# Reshaping a helical minibinder against a Streptomyces isomerase

The starting design is an 89-residue minibinder that lays two helices against an isomerase from Streptomyces termitum.

Target sequence: MPQIAVDHSAPLDRRGFALALHALLAEATGVPAAACTTRFRRVEEAFTGTGTAERAVAHVDIVLRYGRHDDAKRRISKAVLALLRGHLAPPGDARLSVEIRDFENSYVEG

Starting binder: GDDEEEEEEEEVRIFERKQEEAERRARRFARRLLRKARRVRRRGGGSSEARARAARLREAARAVLALARGLARSLRREFRARLRRRRRQ

The two are predicted to dock like this:
Amino acid sequence: MPQIAVDHSAPLDRRGFALALHALLAEATGVPAAACTTRFRRVEEAFTGTGTAERAVAHVDIVLRYGRHDDAKRRISKAVLALLRGHLAPPGDARLSVEIRDFENSYVEG
Amino acid sequence: GDDEEEEEEEEVRIFERKQEEAERRARRFARRLLRKARRVRRRGGGSSEARARAARLREAARAVLALARGLARSLRREFRARLRRRRRQ
Repeated sequence: MPQIAVDHSAPLDRRGFALALHALLAEATGVPAAACTTRFRRVEEAFTGTGTAERAVAHVDIVLRYGRHDDAKRRISKAVLALLRGHLAPPGDARLSVEIRDFENSYVEG
Repeated sequence: GDDEEEEEEEEVRIFERKQEEAERRARRFARRLLRKARRVRRRGGGSSEARARAARLREAARAVLALARGLARSLRREFRARLRRRRRQ
């Protein structure tokens, strides 16, 4: 049930990252890895900072069931950030970010 | 003591076993990342790119272990607080 979206222009080992991410989330949350869904979306163009040069990016948006303290979510996000950096292929000076949000009450799945 | 004391002692044993299992799982996951780092290094023939990729995977393994330690500390704190509240009642 965890829903993950990855927006990136940086070259990324997508399958390797998704499998590792699902294992990480299972370890951290107790939700089975099989319940995780990761979608990858290609970023066509990104500008960062002062906008003088295009810089590669990758952002991971993770939505989980509510009930965790912000401290726990922050710890998970830091580990996901390190995992993301380890799956850039090739390694580079990309701007990376991770966020964990809670599902709204309207969430359903089929 | 009485049956309540025995139940509490069993609760503590169960909690500690769960913590040990979680630690073992985190170590296994970290080891998988380290094995991947070694494979990436070997396939890259010692190139600076391969060395950098391997280093990042080693950082990820360390981050996984740090996460596990942090979660364990939080869970232990909550467990001990629950026991203290019960003892005061």

Every structure and every verdict on binding here comes from computation, with nothing measured.

On the binder's first helix, Phe29 rests on target Ala20, Ala23 and Leu24, and Leu33 meets target Leu83. Binder Arg25 forms a salt bridge with target Glu27, while Lys36 pairs with target Asp13 and hydrogen bonds to target His87.

On the second helix, Glu49, Ala52 and Arg53 lie against the target's Pro90–Pro91 loop, with Arg53 also bridging to target Asp13. Binder Arg56, Leu57, Ala60, Ala63, Leu67 and Leu71 then follow a target helix from Gly86 back to Ala72. Binder Arg73 sits near another positive charge, target Arg75.

Step 1. E59D scores about level with the starting design, which remains the current lead. Glu59, on the binder's second helix, only grazes target Ala82 and Arg85, and the shorter aspartate grazes Ala82 alone. The replacement keeps the charge and seems to give up little.

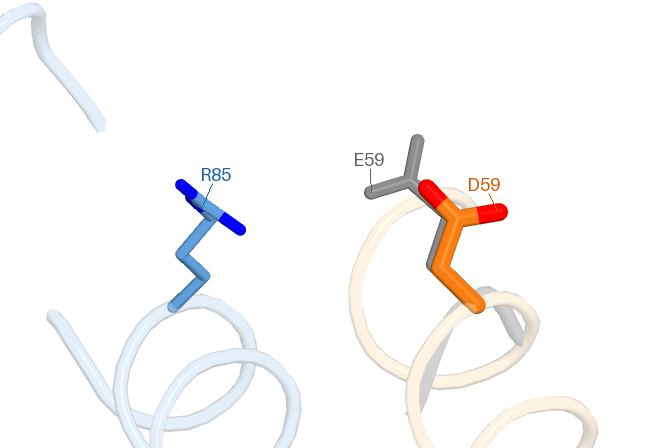
E59D near target Arg85, with the old side chain in gray, the new one in orange and the target residue in blue. Dashes in these pictures mark polar contacts in a single prediction; some don't hold up in repeat predictions, and the text doesn't count them.

Step 2. K36I with R53L is expected to hurt badly, and the pair is dropped. Both original binder residues form salt bridges with target Asp13, which neither hydrophobic replacement can do. The variant has no reliable modelled pose, so leaving Asp13 without a partner is only a plausible cause.

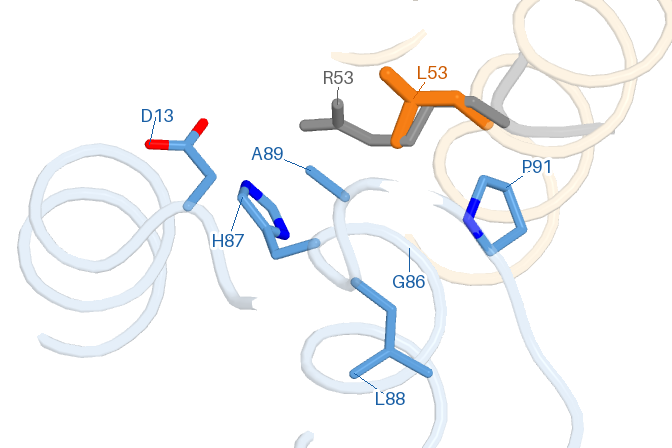
R53L laid onto the earlier design's pose, with target Asp13, His87 and Pro91 among the residues drawn.

Step 3. With S74D, predicted affinity is higher, and this variant becomes the current lead. Ser74, on the binder's second helix, hardly reaches target Asp71, whereas aspartate makes a salt bridge with target Arg75. A negative charge probably suits a spot where binder and target arginines lie close together. The gain comes even though binder Arg53 loses its packing against target Pro91.

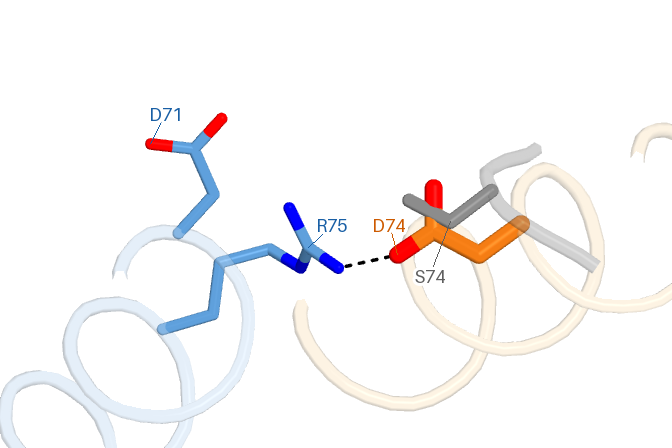
S74D beside target Asp71 and Arg75.

Step 4. E21R leaves predicted affinity essentially unchanged and is not kept. Neither side chain at this first-helix position makes lasting contact with the target, which may be why even a charge reversal passes unnoticed.

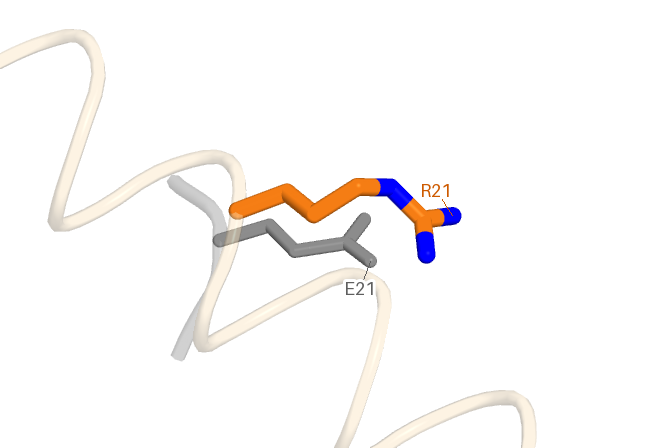
E21R, with no target residue near enough to draw.

Step 5. Q19K and E49A together score below the current lead and are set aside. Binder position 19, on the first helix, has no steady target contact either way, and Ala49 leans on target Pro90 as the glutamate does. The contacts do not explain the drop, and neither replacement can be singled out.

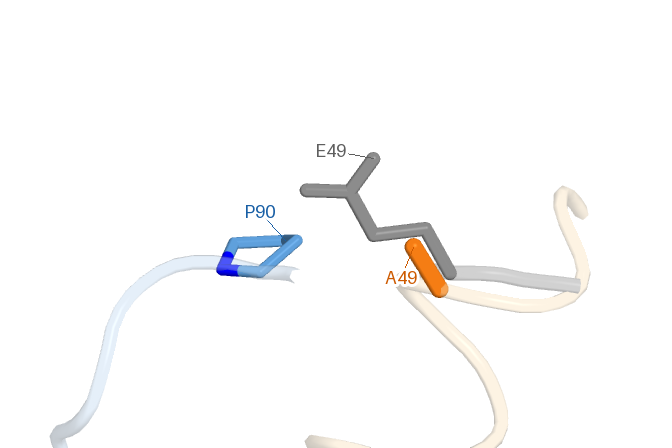
E49A next to target Pro90.

Step 6. E49P makes little difference to the prediction, so the binder keeps Glu49. Proline preserves the contact with target Pro90. It often disrupts helices but appears tolerated here, suggesting that the glutamate's charge is not essential.

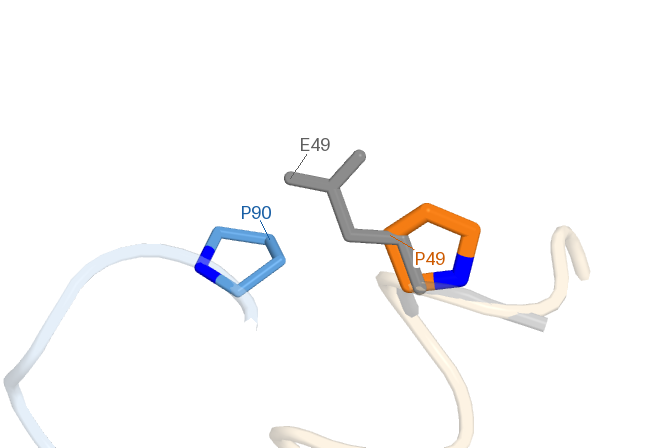
E49P next to target Pro90.

Step 7. F29E scores about the same as the current lead, which stays in place. The binder's phenylalanine covers target Ala20, Ala23 and Leu24, while glutamate keeps only Ala23 and brings its charge near target Glu27. Less packing and a possible repulsion look costly, so the contacts leave this result unexplained.

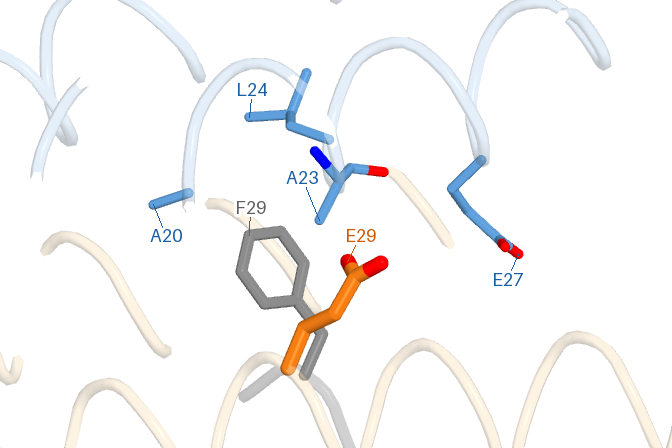
F29E with target Ala20, Ala23, Leu24 and Glu27.

Step 8. For R25F, predicted affinity is lower, and the replacement is discarded. Binder Arg25 both lies against target Glu27 and pairs with its charge. Phenylalanine packs against target Ala23 and Glu27, and binder Arg56 gains contact with target Pro91, but these additions apparently fail to make up for the lost salt bridge.

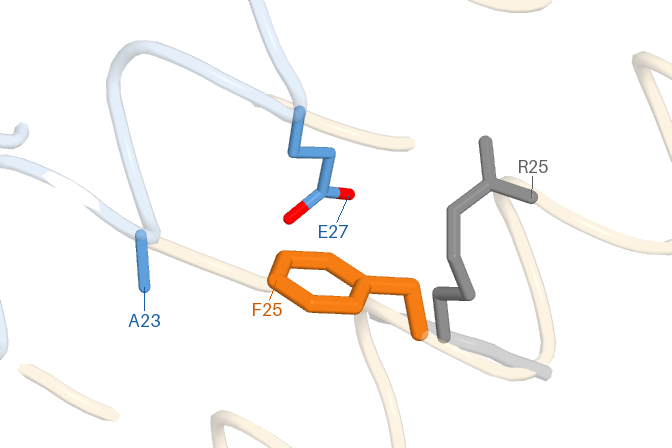
R25F beside target Ala23 and Glu27.

Step 9. L33E scores far below the current lead and goes no further. Binder Leu33 sits against target Leu83, whereas glutamate only brushes that residue and target Ala20 and His87. Binder Lys36 also loses its bridge to target Asp13, although Arg56 gains a hydrogen bond to the backbone of target Leu88. The likely problem is a charge placed where the target offers a hydrophobic partner.

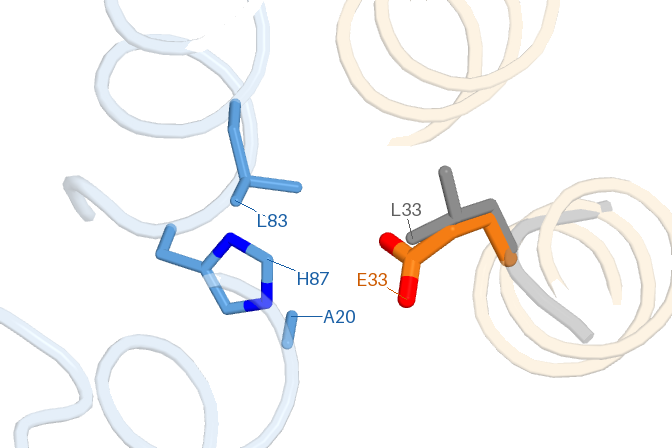
L33E with target Ala20, Leu83 and His87.

Step 10. F29L is expected to help, and it joins S74D in the current lead. Leucine covers the same target residues as phenylalanine: Ala20, Ala23 and Leu24. Elsewhere, binder Ala26 now packs against target Glu27 and binder Leu71 against target Ala72, while binder Arg25 loses its salt bridge. A smaller hydrophobic side chain may let both helices settle more snugly.

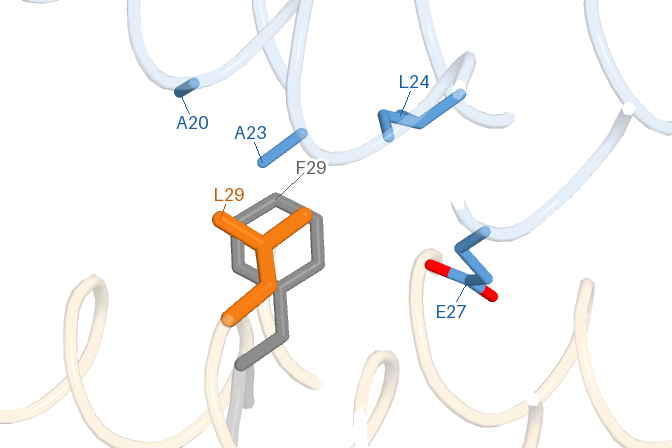
F29L with target Ala20, Ala23, Leu24 and Glu27.

Step 11. A22M and R56N together raise predicted affinity, and both are carried forward. On the binder's first helix, Met22 lies against target Glu27, which alanine scarcely reaches. On the second, Asn56 keeps contact with target Arg85 but gives up the arginine's packing on target Pro91 and its hydrogen bonds to the target backbone at Arg85 and Leu88. Binder Ala52 and Arg53 pick up that proline, Leu71 gains target Arg75, and Ala60 loses target Ala82. The redistributed packing may account for the gain, but neither replacement is tested alone.

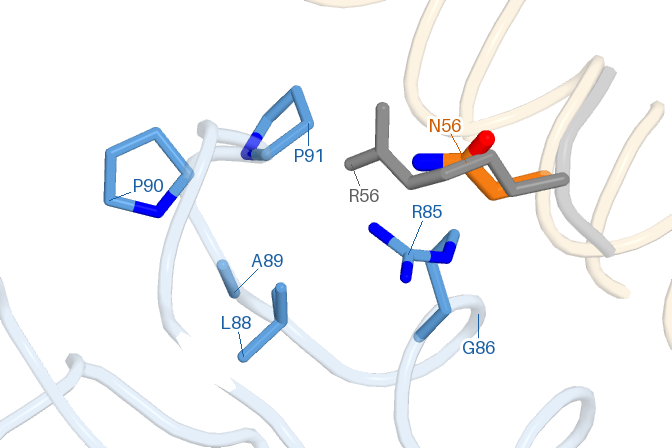
R56N with target Arg85, Gly86 and the loop from Leu88 to Pro91.

Step 12. R25L with K36H comes out roughly even with the current lead, and neither is adopted. Binder Leu25 packs against target Glu27, which Arg25 by now only skims. Binder His36 barely reaches target Asp13 and His87, losing the lysine's salt bridge and hydrogen bond. The effects may cancel, or binder Arg53 may be partner enough for Asp13.

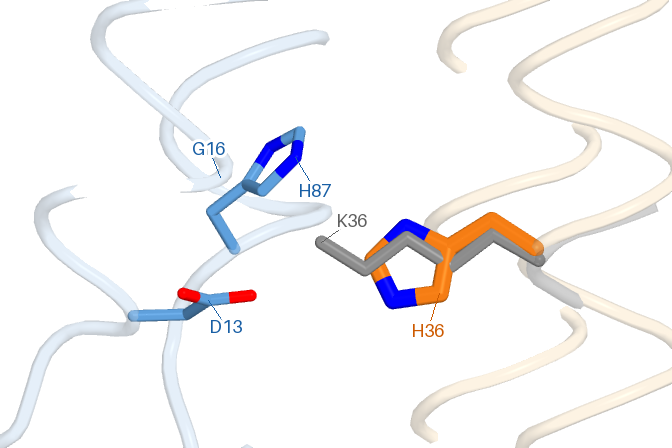
K36H with target Asp13, Gly16 and His87.

Step 13. V64A is predicted to be neutral, and valine stays. Both side chains at this second-helix position make only glancing contact with target Leu24 and Glu27, so trimming the valine probably removes little from the interface.

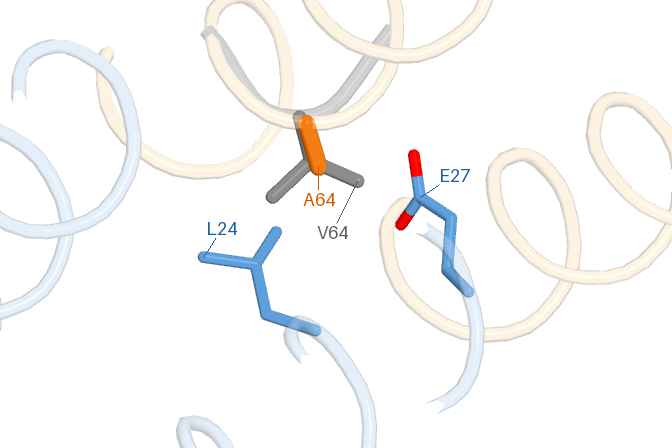
V64A near target Leu24 and Glu27.

Step 14. E21R, now made on the updated lead, again has no clear predicted effect and is left out. As before, neither glutamate nor arginine at this binder position steadily engages the target.

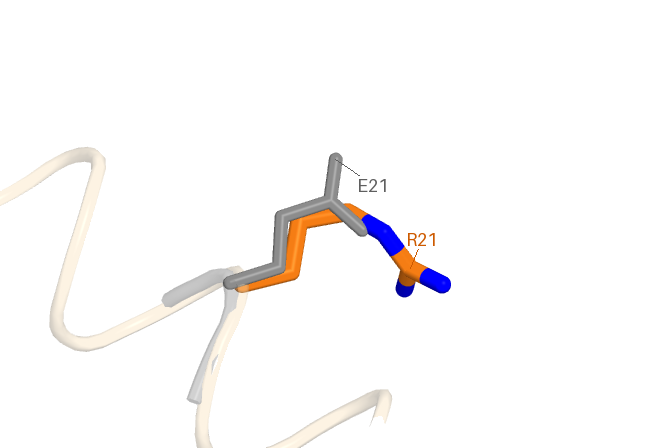
E21R, with no target residue within drawing range.

Step 15. A72I scores on a par with the current lead and is not retained. This position on the binder's second helix has no stable target contact with either side chain. Binder Arg25 gains a hydrogen bond to the backbone of target Ala26 while binder Met22 loses its packing on target Glu27, shifts that may offset each other.

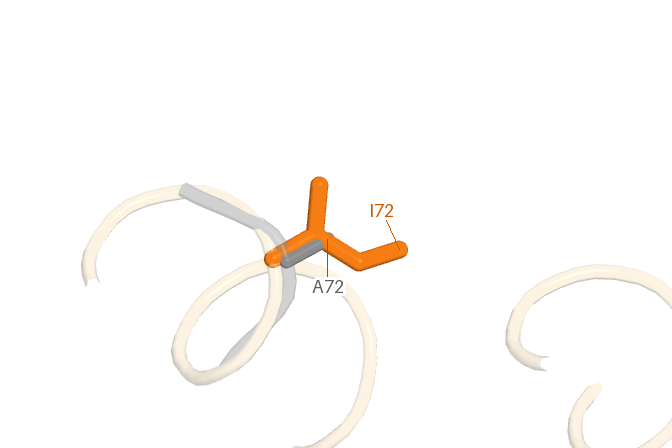
A72I, with no target residue close enough to show.

Step 16. With R53Q and E59D, predicted affinity holds steady and the current lead stands. Binder Gln53 still rests on target Pro91 but lacks the salt bridge to target Asp13, and position 59 grazes target Ala82 either way. Read alongside steps 2 and 12, this suggests that Asp13 can spare one positive partner more easily than both, though each of those variants carries two replacements, as does this one.

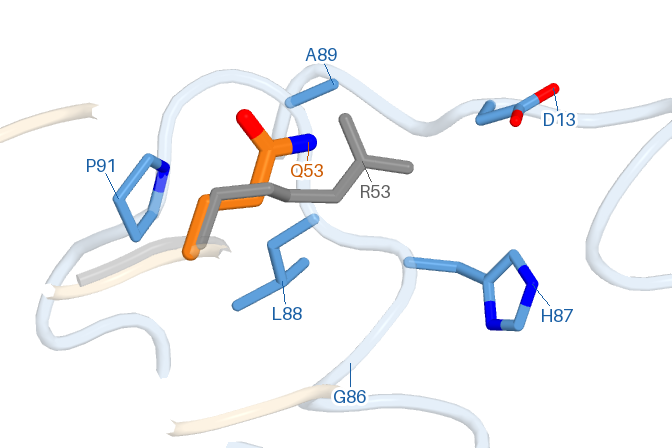
R53Q with nearby target residues including Asp13, His87 and Pro91.

Step 17. L33A plus E49W is expected to hurt, and the pair is rejected. Binder Trp49 meets target Pro90 and Pro91 just as glutamate does, but Ala33 no longer reaches target Leu83. The first helix loosens elsewhere too: binder Met22 and Ala26 lose their packing on target Glu27, and Leu29 loses target Ala20. Removing Leu33 is the likelier cause given step 9, though the tryptophan may contribute.

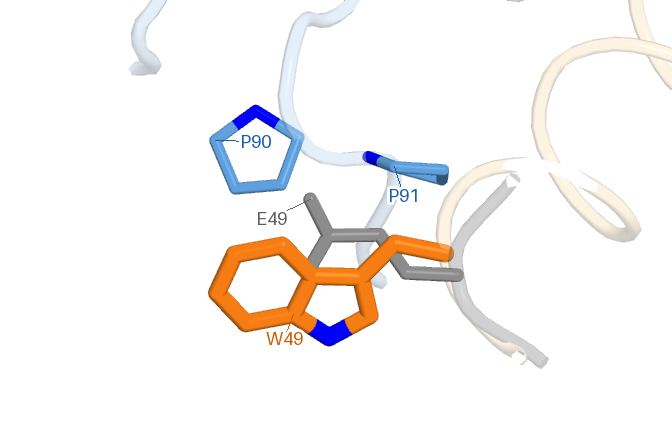
E49W beside target Pro90 and Pro91.

Step 18. A60V lowers predicted affinity sharply, so alanine remains. Binder Ala60, on the second helix, sits against target Leu83. No trustworthy pose emerges with valine, leaving its contacts unknown. One reasonable inference is that a branched side chain does not fit where the helices approach so closely.

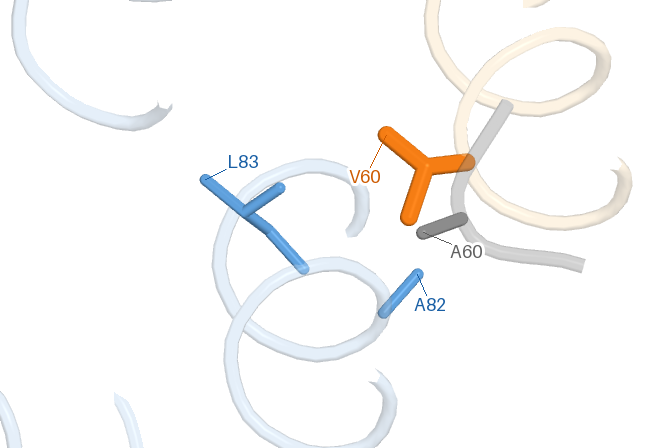
A60V with target Ala82 and Leu83.

The best design overall is the one from step 11, carrying A22M, F29L, R56N and S74D. Its predicted affinity is far higher than that of the starting design, and its interface is modelled with confidence.

Final binder: GDDEEEEEEEEVRIFERKQEEMERRARRLARRLLRKARRVRRRGGGSSEARARAANLREAARAVLALARGLARDLRREFRARLRRRRRQ

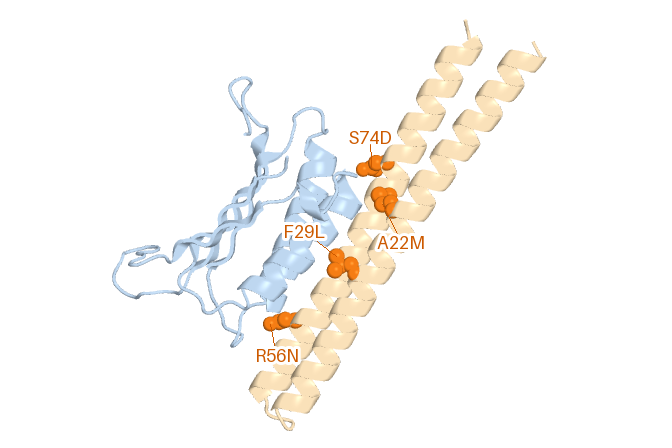
The final complex, with the target in pale blue, the binder in pale orange and the side chains that differ from the start as orange spheres.

For this target, the predictions favor a closely fitted hydrophobic center. Binder Leu29 covers target Ala20, Ala23 and Leu24, where it scores above phenylalanine, while binder Leu33 and the small Ala60 share target Leu83. Binder Leu57, Ala63, Leu67 and Leu71 extend that surface, although no step tests them. Binder Met22 against target Glu27 and Asn56 against target Arg85 are favored as a pair.

At the edges, the predictions favor complementary charges: aspartate at binder position 74 for target Arg75, and probably at least one positive side chain at binder position 36 or 53 for target Asp13. They argue against glutamate and probably alanine at binder position 33, valine at 60, hydrophobic replacements at 36 and 53 together, and phenylalanine in place of a salt-bridging Arg25. Binder positions 21, 59, 64 and 72 have little or no contact with the target, and the replacements tried there leave predicted affinity about where it is.